# Designing a nanobody against a Lactobacillaceae DUF3168 protein

The target, a DUF3168 domain-containing protein from Lactobacillaceae: MRLADFYTSIKTQLTSDDIAVLFRQPTTNDTLPLVQVGVHTDSDASTKFGSELNEVEQQIDVWAENVSVIEFEEYVRQVKLSLSKCVRWDSLTVQTMIDESIGRDLRRALFLMTITI

The starting nanobody, numbered sequentially along its chain: EVQLVESGGGLVQPGGSLRLSCAASGRTSSLYRMAWFRQAPGQEREFVAGILVRHGMSLYADSVRGRFTNSRDNSKNTLYLQMNSLRAEDTAVYYCAAIPAVTPDNRYDPEIYDYWGQGTLVTVSS

The predicted pose of the binder on its target:
């Protein structure tokens, strides 16, 4: 599977579940909540027998306004559920935080996903 | 092929409350976001509040945060706006709007909304 096919699958599935997704950095004009597909790291895991395997570490962020913790956690759960319909990850770690970088408090959930393509 | 009908406007004294309703009909299952806009005489329409139809997350303009509350009754396809602590500057025609497209487009821009109701007048005066 190519990385572009992986990204297309994510976009299609999230959109079908009414989850907005970007493959760029959000700006102040973008409406939250949204999912940002961010940077990735490729690692070659190919075998001696010429099988091509790549481990991809994909960063995905969920951004929201400073809504209640309960509302935010439920939205994060819905994003994870949507992704699980199109991705079989090797591992997934989710860390939540408050981001203050744009002059107001935003809720952020950082997904660190490992897949083999 | 979505129709929106607002109701619940009226005359109220400063500090009073009103509850607006927006009934949606037609292909409502495809709606992504609904919002309230308002327009005072001589002013442009301005965003008041919005909600994701499926996920229920609400957003508010700073001028109404803490005073107005969105809610939605999915069984009736109806969006409500509870307006408390009303002020003279809240006097306006209130419009319900909706968009079916899943988009991060700017929520403050009335041009991105496909469907509009006819409006309901709210007057706050002593």
């Amino acid at each position: 599977m190519r990385l572009a096919d992986f990204y297309t699958s994510i976009k299609t599935q999230l959109t079908s579940d009414d989850i907005a997704v970007l493959f760029r950095q959000p700006t102040t004009n973008d409406t939250l909540p949204l999912v940002q597909v961010g940077v990735h790291t490729d690692s070659d895991a190919s075998t001696k027998f010429g099988s091509e395997l790549n481990e991809v570490e994909q960063q995905i962020d969920v951004w929201a306004e400073n809504v209640s913790v309960i509302e935010f956690e439920e939205y994060v759960r819905q994003v994870k559920l949507s992704l699980s319909k199109c991705v079989r990850w090797d591992s997934l770690t989710v860390q939540t935080m408050i981001d203050e970088s744009i002059g107001r408090d935003l809720r952020r959930a950082l997904f660190l996903m490992t897949i083999t393509i | 092929e979505v129709q929106l009908v607002e109701s619940g406007g009226g005359l109220v004294q400063p500090g009073g409350s009103l509850r607006l309703s927006c009934a949606a009909s037609g292909r409502t299952s495809s709606l992504y976001r609904m919002a309230w806009f308002r327009q005072a005489p001589g002013q442009e329409r301005e965003f008041v509040a919005g909600i994701l139809v499926r996920h229920g997350m609400s957003l508010y303009a700073d001028s109404v945060r803490g005073r107005f509350t969105n809610s939605r009754d999915n069984s009736k396809n109806t969006l409500y706006l509870q307006m408390n602590s009303l002020r003279a500057e809240d006097t306006a025609v209130y419009y319900c709007a909706a968009i079916p497209a899943v988009t991060p487009d700017n929520r403050y821009d009335p041009e991105i909304y496909d469907y509009w109701g006819q409006g309901t007048l709210v007057t706050v005066s002593s």

All structures and outcomes here are computed predictions about the binding interface, not measurements.

## Proline 104 to glycine, asparagine 106 to glutamine

In the binder's CDR3 loop, Pro104 rests against target Leu22 and shares a backbone hydrogen bond with target Thr31, while Asn106 grazes the target's Asn29 and Thr31. What comes of more flexibility and a longer amide?

The modelled interface deteriorates sharply, leaving no reliable pose. Glycine may loosen the loop, though the two swaps cannot be separated.

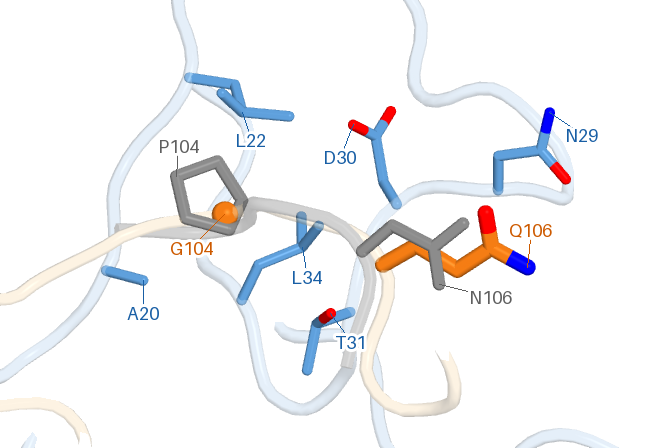
Proline 104 to glycine and asparagine 106 to glutamine near target Leu22 and Thr31, with old side chains gray, new ones orange and target residues blue. Dashes in these pictures mark polar contacts in a single prediction; the discussion ignores those that don't recur across predictions.

## Tyrosine 32 to isoleucine, histidine 55 to valine, asparagine 106 to tyrosine

Tyr32 in CDR1 touches target Asp18. His55 in CDR2 hydrogen-bonds to the backbone of target Asp17 and nestles among the target's Asp18, Ile19, Tyr75 and Gln78. Can branched side chains replace both rings while the binder's peripheral Asn106 grows?

This mutant badly underperforms in silico and cannot be placed with confidence. Valine cannot make histidine's side-chain hydrogen bond, which may contribute.

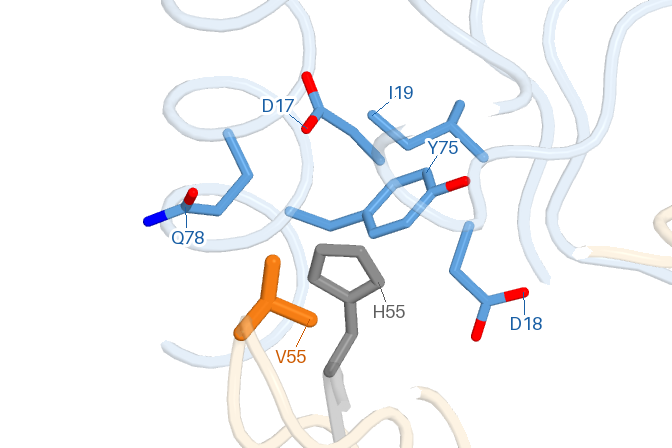
Histidine 55 to valine, among target Asp17, Ile19 and Tyr75.

## Leucine 52 to alanine, serine 58 to glycine, asparagine 106 to aspartate

Leu52 in CDR2 leans on target Pro33, and nearby Ser58 skims the target's Val67 and Glu71. What if both shrink and binder Asn106 turns acidic?

The predicted effect is strongly negative, and the docking becomes uncertain. Lost hydrophobic packing and a looser CDR2 are plausible causes.

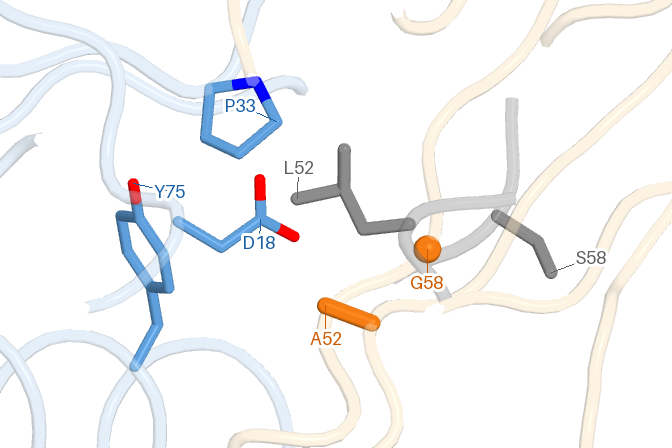
Leucine 52 to alanine and serine 58 to glycine, with target Pro33 and Tyr75.

## Glycine 56 to proline, leucine 59 to glutamate

In CDR2, Gly56 has no steady partner, and Leu59 lies against target Glu65. How does the loop take a rigid ring and an acid?

The modelled interaction gets weaker. Binder Pro56 only brushes target Glu71, as binder Glu59 does the target's Leu32 and Glu65. New backbone hydrogen bonds form elsewhere, but bringing an acid near target Glu65 may cost more.

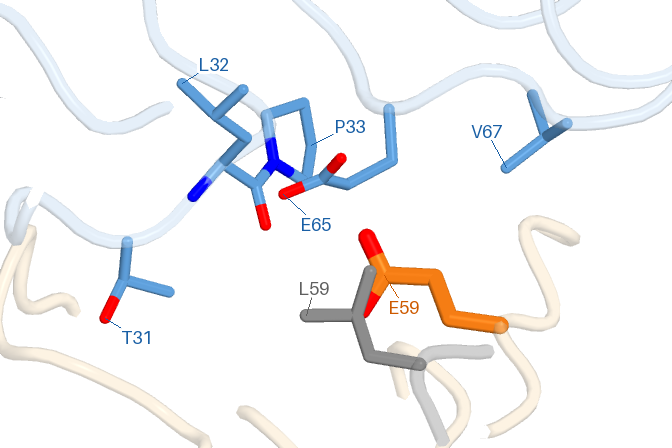
Leucine 59 to glutamate, near target Leu32 and Glu65.

## Tyrosine 32 to phenylalanine, leucine 52 to methionine, arginine 54 to glutamine

Arg54 in CDR2 lies along the target's Asp17 and Asp18, forming a salt bridge with the former, but is also near positively charged target Lys85. What happens when it turns neutral, alongside mild swaps facing target Asp18 and Pro33?

The combination is predicted to be highly deleterious, with no dependable pose. The missing salt bridge is a reasonable suspect.

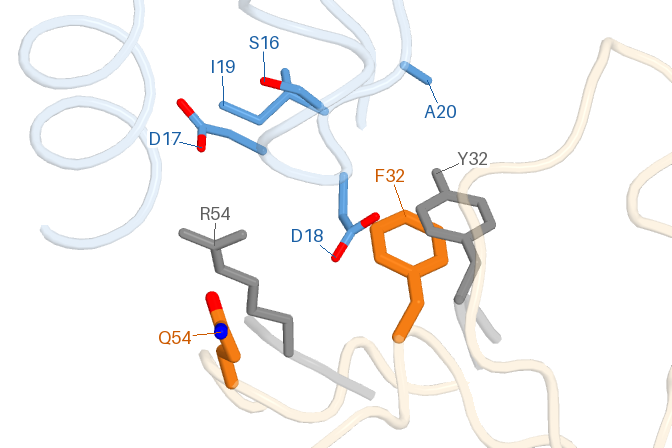
Arginine 54 to glutamine and tyrosine 32 to phenylalanine, beside target Asp17 and Asp18.

## Histidine 55 to phenylalanine, arginine 107 to tyrosine

Arg107 in CDR3 forms a salt bridge with target Glu65 and holds target Thr31 through packing and a backbone hydrogen bond. Can aromatics replace both it and binder His55, the partner of target Asp17?

The mutant underperforms in silico, and its placement is unresolved. Phenylalanine keeps a ring but lacks histidine's hydrogen-bonding nitrogens, which may matter here.

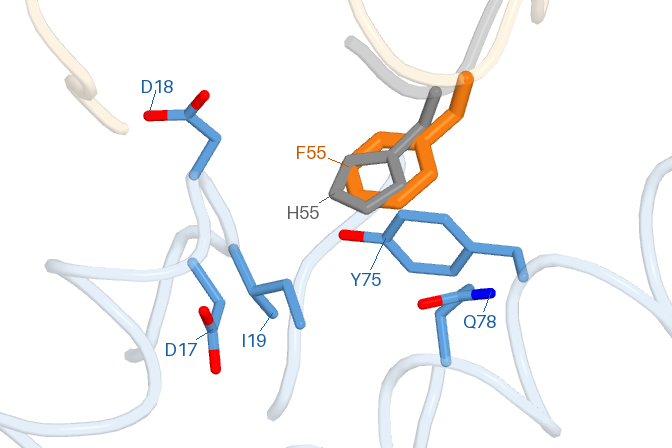
Histidine 55 to phenylalanine, among target Asp17, Tyr75 and Gln78.

## Leucine 31 to isoleucine, threonine 103 to alanine

Leu31 in CDR1 only just reaches target Asp18, and Thr103 in CDR3 grazes target Ala20. Do such marginal positions matter?

The modelled interaction gets much weaker, and no convincing pose emerges. These faint contacts do not explain so large a loss.

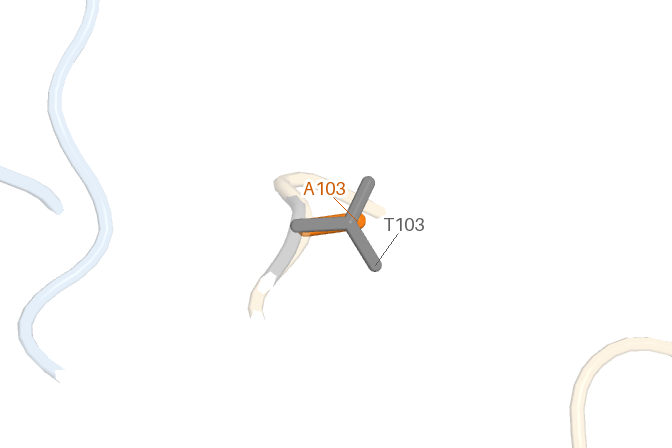
Threonine 103 to alanine, with no target residue close enough to draw.

## Tyrosine 32 to arginine, histidine 55 to tryptophan, serine 58 to phenylalanine

The binder's Tyr32 and His55 both touch target Asp18, while its Ser58 skims target Val67 and Glu71. Does this surface suit a positive charge and two bulky rings?

The modelled interface deteriorates severely, with no trustworthy arrangement of the pair. Tryptophan may fit poorly in histidine's niche, though any of the swaps could be responsible.

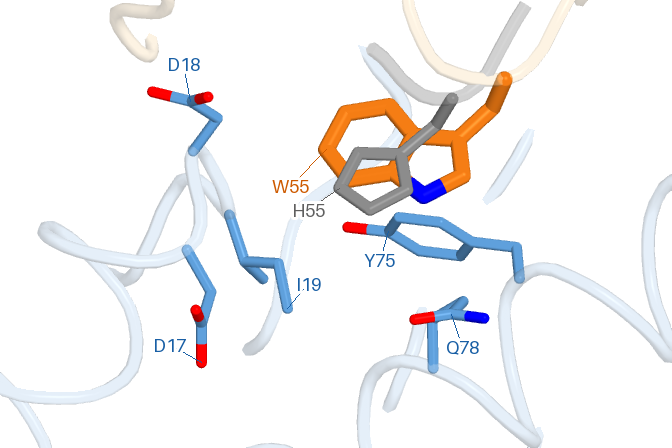
Histidine 55 to tryptophan, among target Asp18, Ile19 and Tyr75.

## Isoleucine 99 to leucine, isoleucine 112 to valine

Neither of these CDR3 residues makes steady contact with the target. Does reshaping them change anything?

The mutant outperforms the starting design in silico and becomes the incumbent. The new side chains also lack steady contacts, but binder His55 gains a hydrogen bond to the backbone of target Asp18. The benefit is presumably indirect, perhaps through how the loops settle.

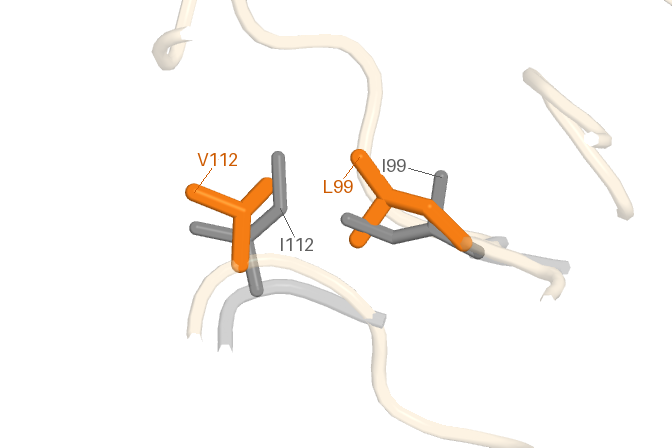
Isoleucine 99 to leucine and isoleucine 112 to valine, with no target residue close enough to draw.

## Proline 104 to glutamate, aspartate 105 to alanine

In the incumbent, Pro104 touches the target's Leu22 and Asp30, and both it and Asp105 make backbone hydrogen bonds to target Thr31. What if the negative charge moves one position earlier?

The predicted effect is strongly negative. Both backbone bonds survive, but Glu104 loses proline's packing, and binder Val102 lets go of target Thr15 and Ile19. A carboxylate probably sits poorly between a leucine and an aspartate.

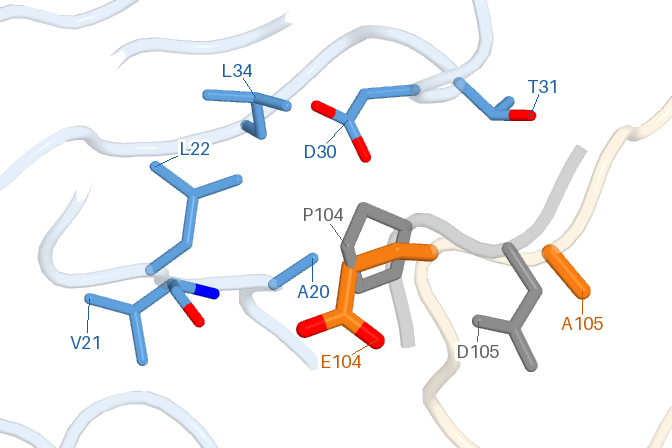
Proline 104 to glutamate and aspartate 105 to alanine, near target Leu22, Asp30 and Thr31.

## Leucine 52 to tryptophan, arginine 54 to tyrosine, proline 104 to arginine

These binder positions meet the target's Pro33, Asp17 and Leu22, respectively. Is there room for two aromatics and a long cation?

The mutant underperforms the incumbent by a wide margin in silico, without a credible pose. Crowding and the loss of the salt bridge to target Asp17 could both contribute.

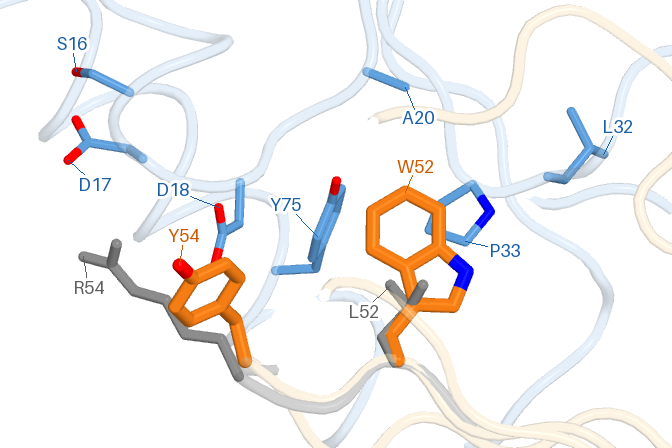
Arginine 54 to tyrosine and leucine 52 to tryptophan, overlaid on the earlier design's pose near target Asp17 and Pro33.

## Proline 104 to isoleucine, arginine 107 to isoleucine

Binder Pro104 sits against target Leu22 and Asp30, while binder Arg107 pairs with target Glu65. How do two branched hydrophobic residues fare?

The modelled interface improves, and both swaps carry forward. Ile104 packs against the target's Asp30 and Leu34, and both isoleucines keep backbone hydrogen bonds to target Thr31. Binder Arg33 gains a hydrogen bond to the backbone of target Leu32. Better nonpolar packing at 104 may outweigh the lost salt bridge, although neither swap is tested alone.

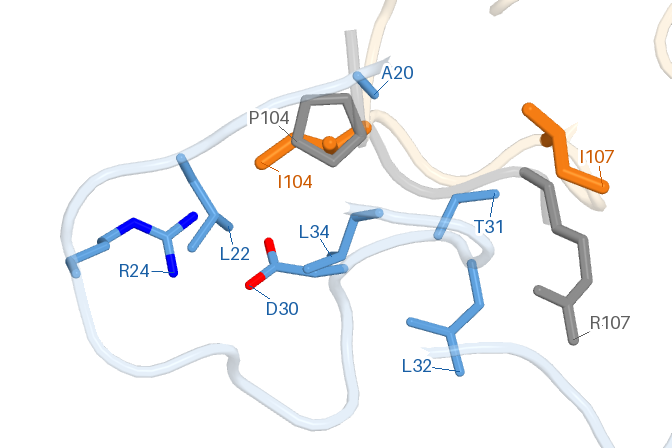
Proline 104 to isoleucine and arginine 107 to isoleucine, near target Asp30, Thr31 and Leu34.

## Arginine 54 to lysine, histidine 55 to arginine, valine 102 to methionine

Binder Arg54 now hydrogen-bonds to the backbone of target Ser16 and, like neighboring His55, engages target Asp17. Val102 in CDR3 touches target Asp18 and Ala20. Can chemically related residues do these jobs?

Together they are predicted to be severely deleterious, leaving the pose in doubt. Lysine preserves the charge, so shape and hydrogen-bond geometry at these positions probably matter too.

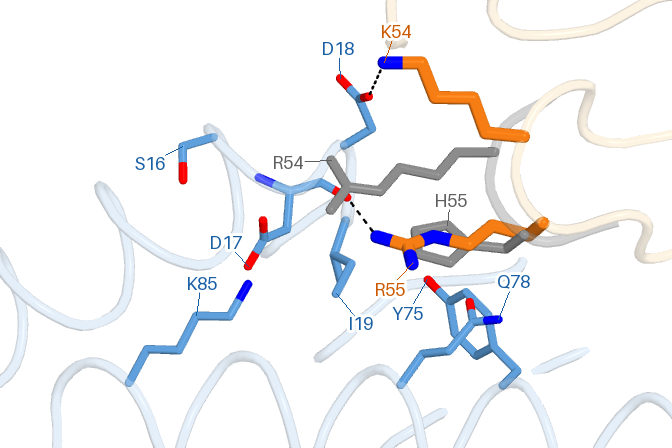
Histidine 55 to arginine and arginine 54 to lysine, near target Ser16, Asp17 and Tyr75.

## Arginine 33 to isoleucine, serine 58 to histidine, isoleucine 107 to arginine

Arg33 in CDR1 bonds to the backbone of target Leu32. The binder's Ser58 and Ile107 use their own backbones to bond to target Glu71 and Thr31, respectively. What follows from removing one arginine, restoring another and adding a histidine?

The modelled interaction gets stronger, making this mutant the incumbent. Ile33 has no steady contact, but His58 adds a side-chain hydrogen bond to target Glu71. Arg107 bonds to target Thr31 and the backbone of target Pro33, without regaining its earlier salt bridge. The binder's Asn106 and Tyr108 also close in on target Thr31. This richer polar network plausibly outweighs some packing lost elsewhere.

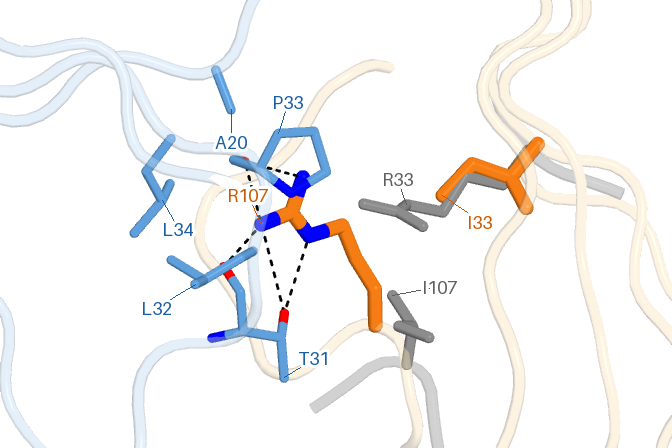
Isoleucine 107 to arginine and arginine 33 to isoleucine, near target Thr31, Leu32 and Pro33.

## Leucine 59 to tyrosine, valine 102 to alanine, asparagine 106 to glycine

Binder Val102 now covers the target's Thr15, Asp18, Ile19 and Ala20. Binder Asn106 rests on target Thr31, and binder Leu59 skims target Leu32 and Pro33. What if CDR3 slims down while CDR2 gains a ring?

The modelled interface deteriorates greatly, and no pose is reliable. Trimming both CDR3 side chains likely removes useful packing.

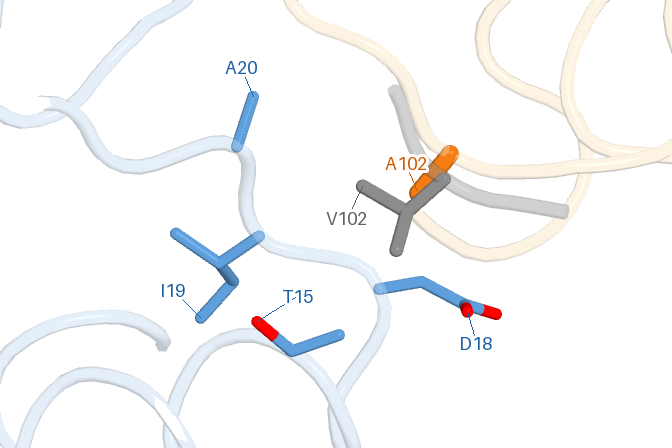
Valine 102 to alanine, facing target Thr15, Asp18, Ile19 and Ala20.

## Glycine 56 to methionine, asparagine 106 to phenylalanine

Binder Gly56 lightly touches target Glu71, and binder Asn106 lies against target Thr31. What do large hydrophobic side chains do here?

Their predicted effect is markedly negative. Met56 still only grazes target Glu71, while Phe106 shifts to target Asn29. Binder Met57 loses target Ala64, and binder Val102 loses target Thr15 and Ile19. Despite a new salt bridge from binder Arg54 to target Asp18, the added bulk seems to unseat existing packing.

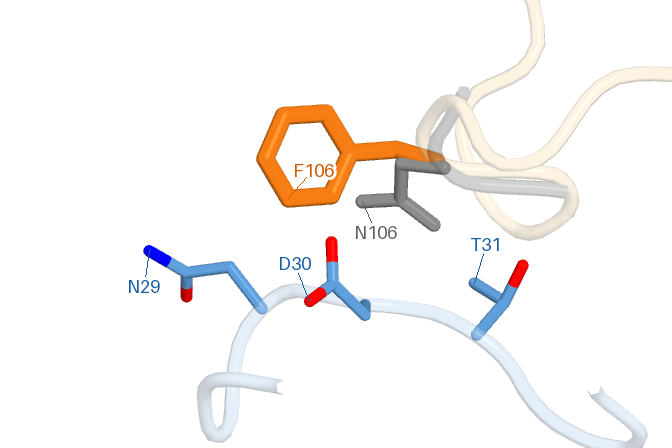
Asparagine 106 to phenylalanine, beside target Asn29, Asp30 and Thr31.

## Valine 102 to alanine, isoleucine 104 to aspartate

Binder Val102 fills the patch around target Ile19, and binder Ile104 meets target Leu34. Can a smaller residue and an acid take their places?

The modelled interaction gets weaker, so the incumbent stays. Ala102 retains only target Asp18, and Asp104 makes merely glancing contacts, including with target Leu22, Asp30 and Leu34. Both swaps appear to give up hydrophobic packing.

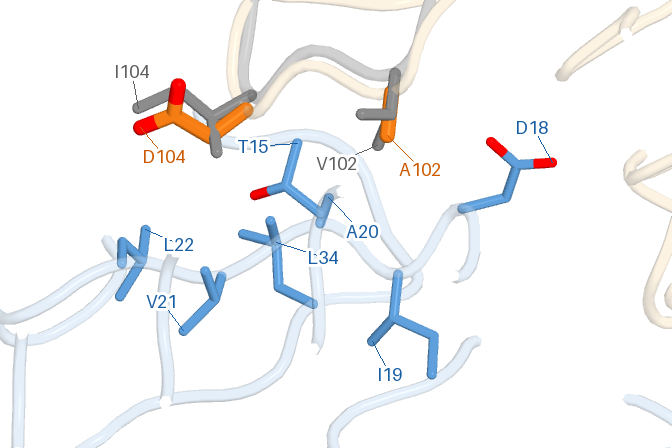
Valine 102 to alanine and isoleucine 104 to aspartate, near target Asp18, Leu22 and Leu34.

## What this target wants from a binder

The best design combines arginine 33 to isoleucine, serine 58 to histidine, isoleucine 99 to leucine, proline 104 to isoleucine and isoleucine 112 to valine. It far outperforms the start in silico, with a confidently predicted interface.

Its sequence: EVQLVESGGGLVQPGGSLRLSCAASGRTSSLYIMAWFRQAPGQEREFVAGILVRHGMHLYADSVRGRFTNSRDNSKNTLYLQMNSLRAEDTAVYYCAALPAVTIDNRYDPEVYDYWGQGTLVTVSS

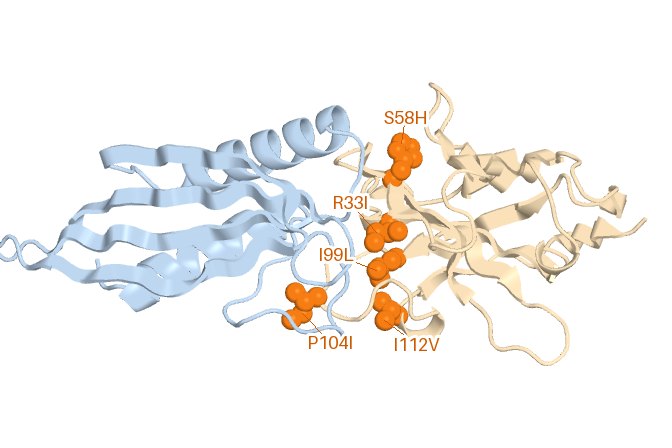
The whole final complex, with the target pale blue, the binder pale orange and side chains that differ from the start as orange spheres.

In CDR2, the predictions favor arginine at 54 to pair with target Asp17, histidine at 55 to bond to the adjacent target backbone, and a hydrogen-bonding histidine at 58 facing target Glu71. The binder's Leu52 and Met57, the latter never varied, supply hydrophobic cover for target Pro33 and Tyr75, while Tyr32 in CDR1 rests on target Asp18.

In CDR3, they favor branched hydrophobic residues, with valine at 102 over target Ile19 and Ala20 and isoleucine at 104 against target Leu34. The binder's Asn106, Arg107 and Tyr108 gather around target Thr31.

Because every mutant combines swaps, single-position lessons remain inferences. Still, the predictions argue against acids at binder positions 59 and 104, against resizing 52 or 102, and against replacing the binder's Arg54, His55 or Asn106.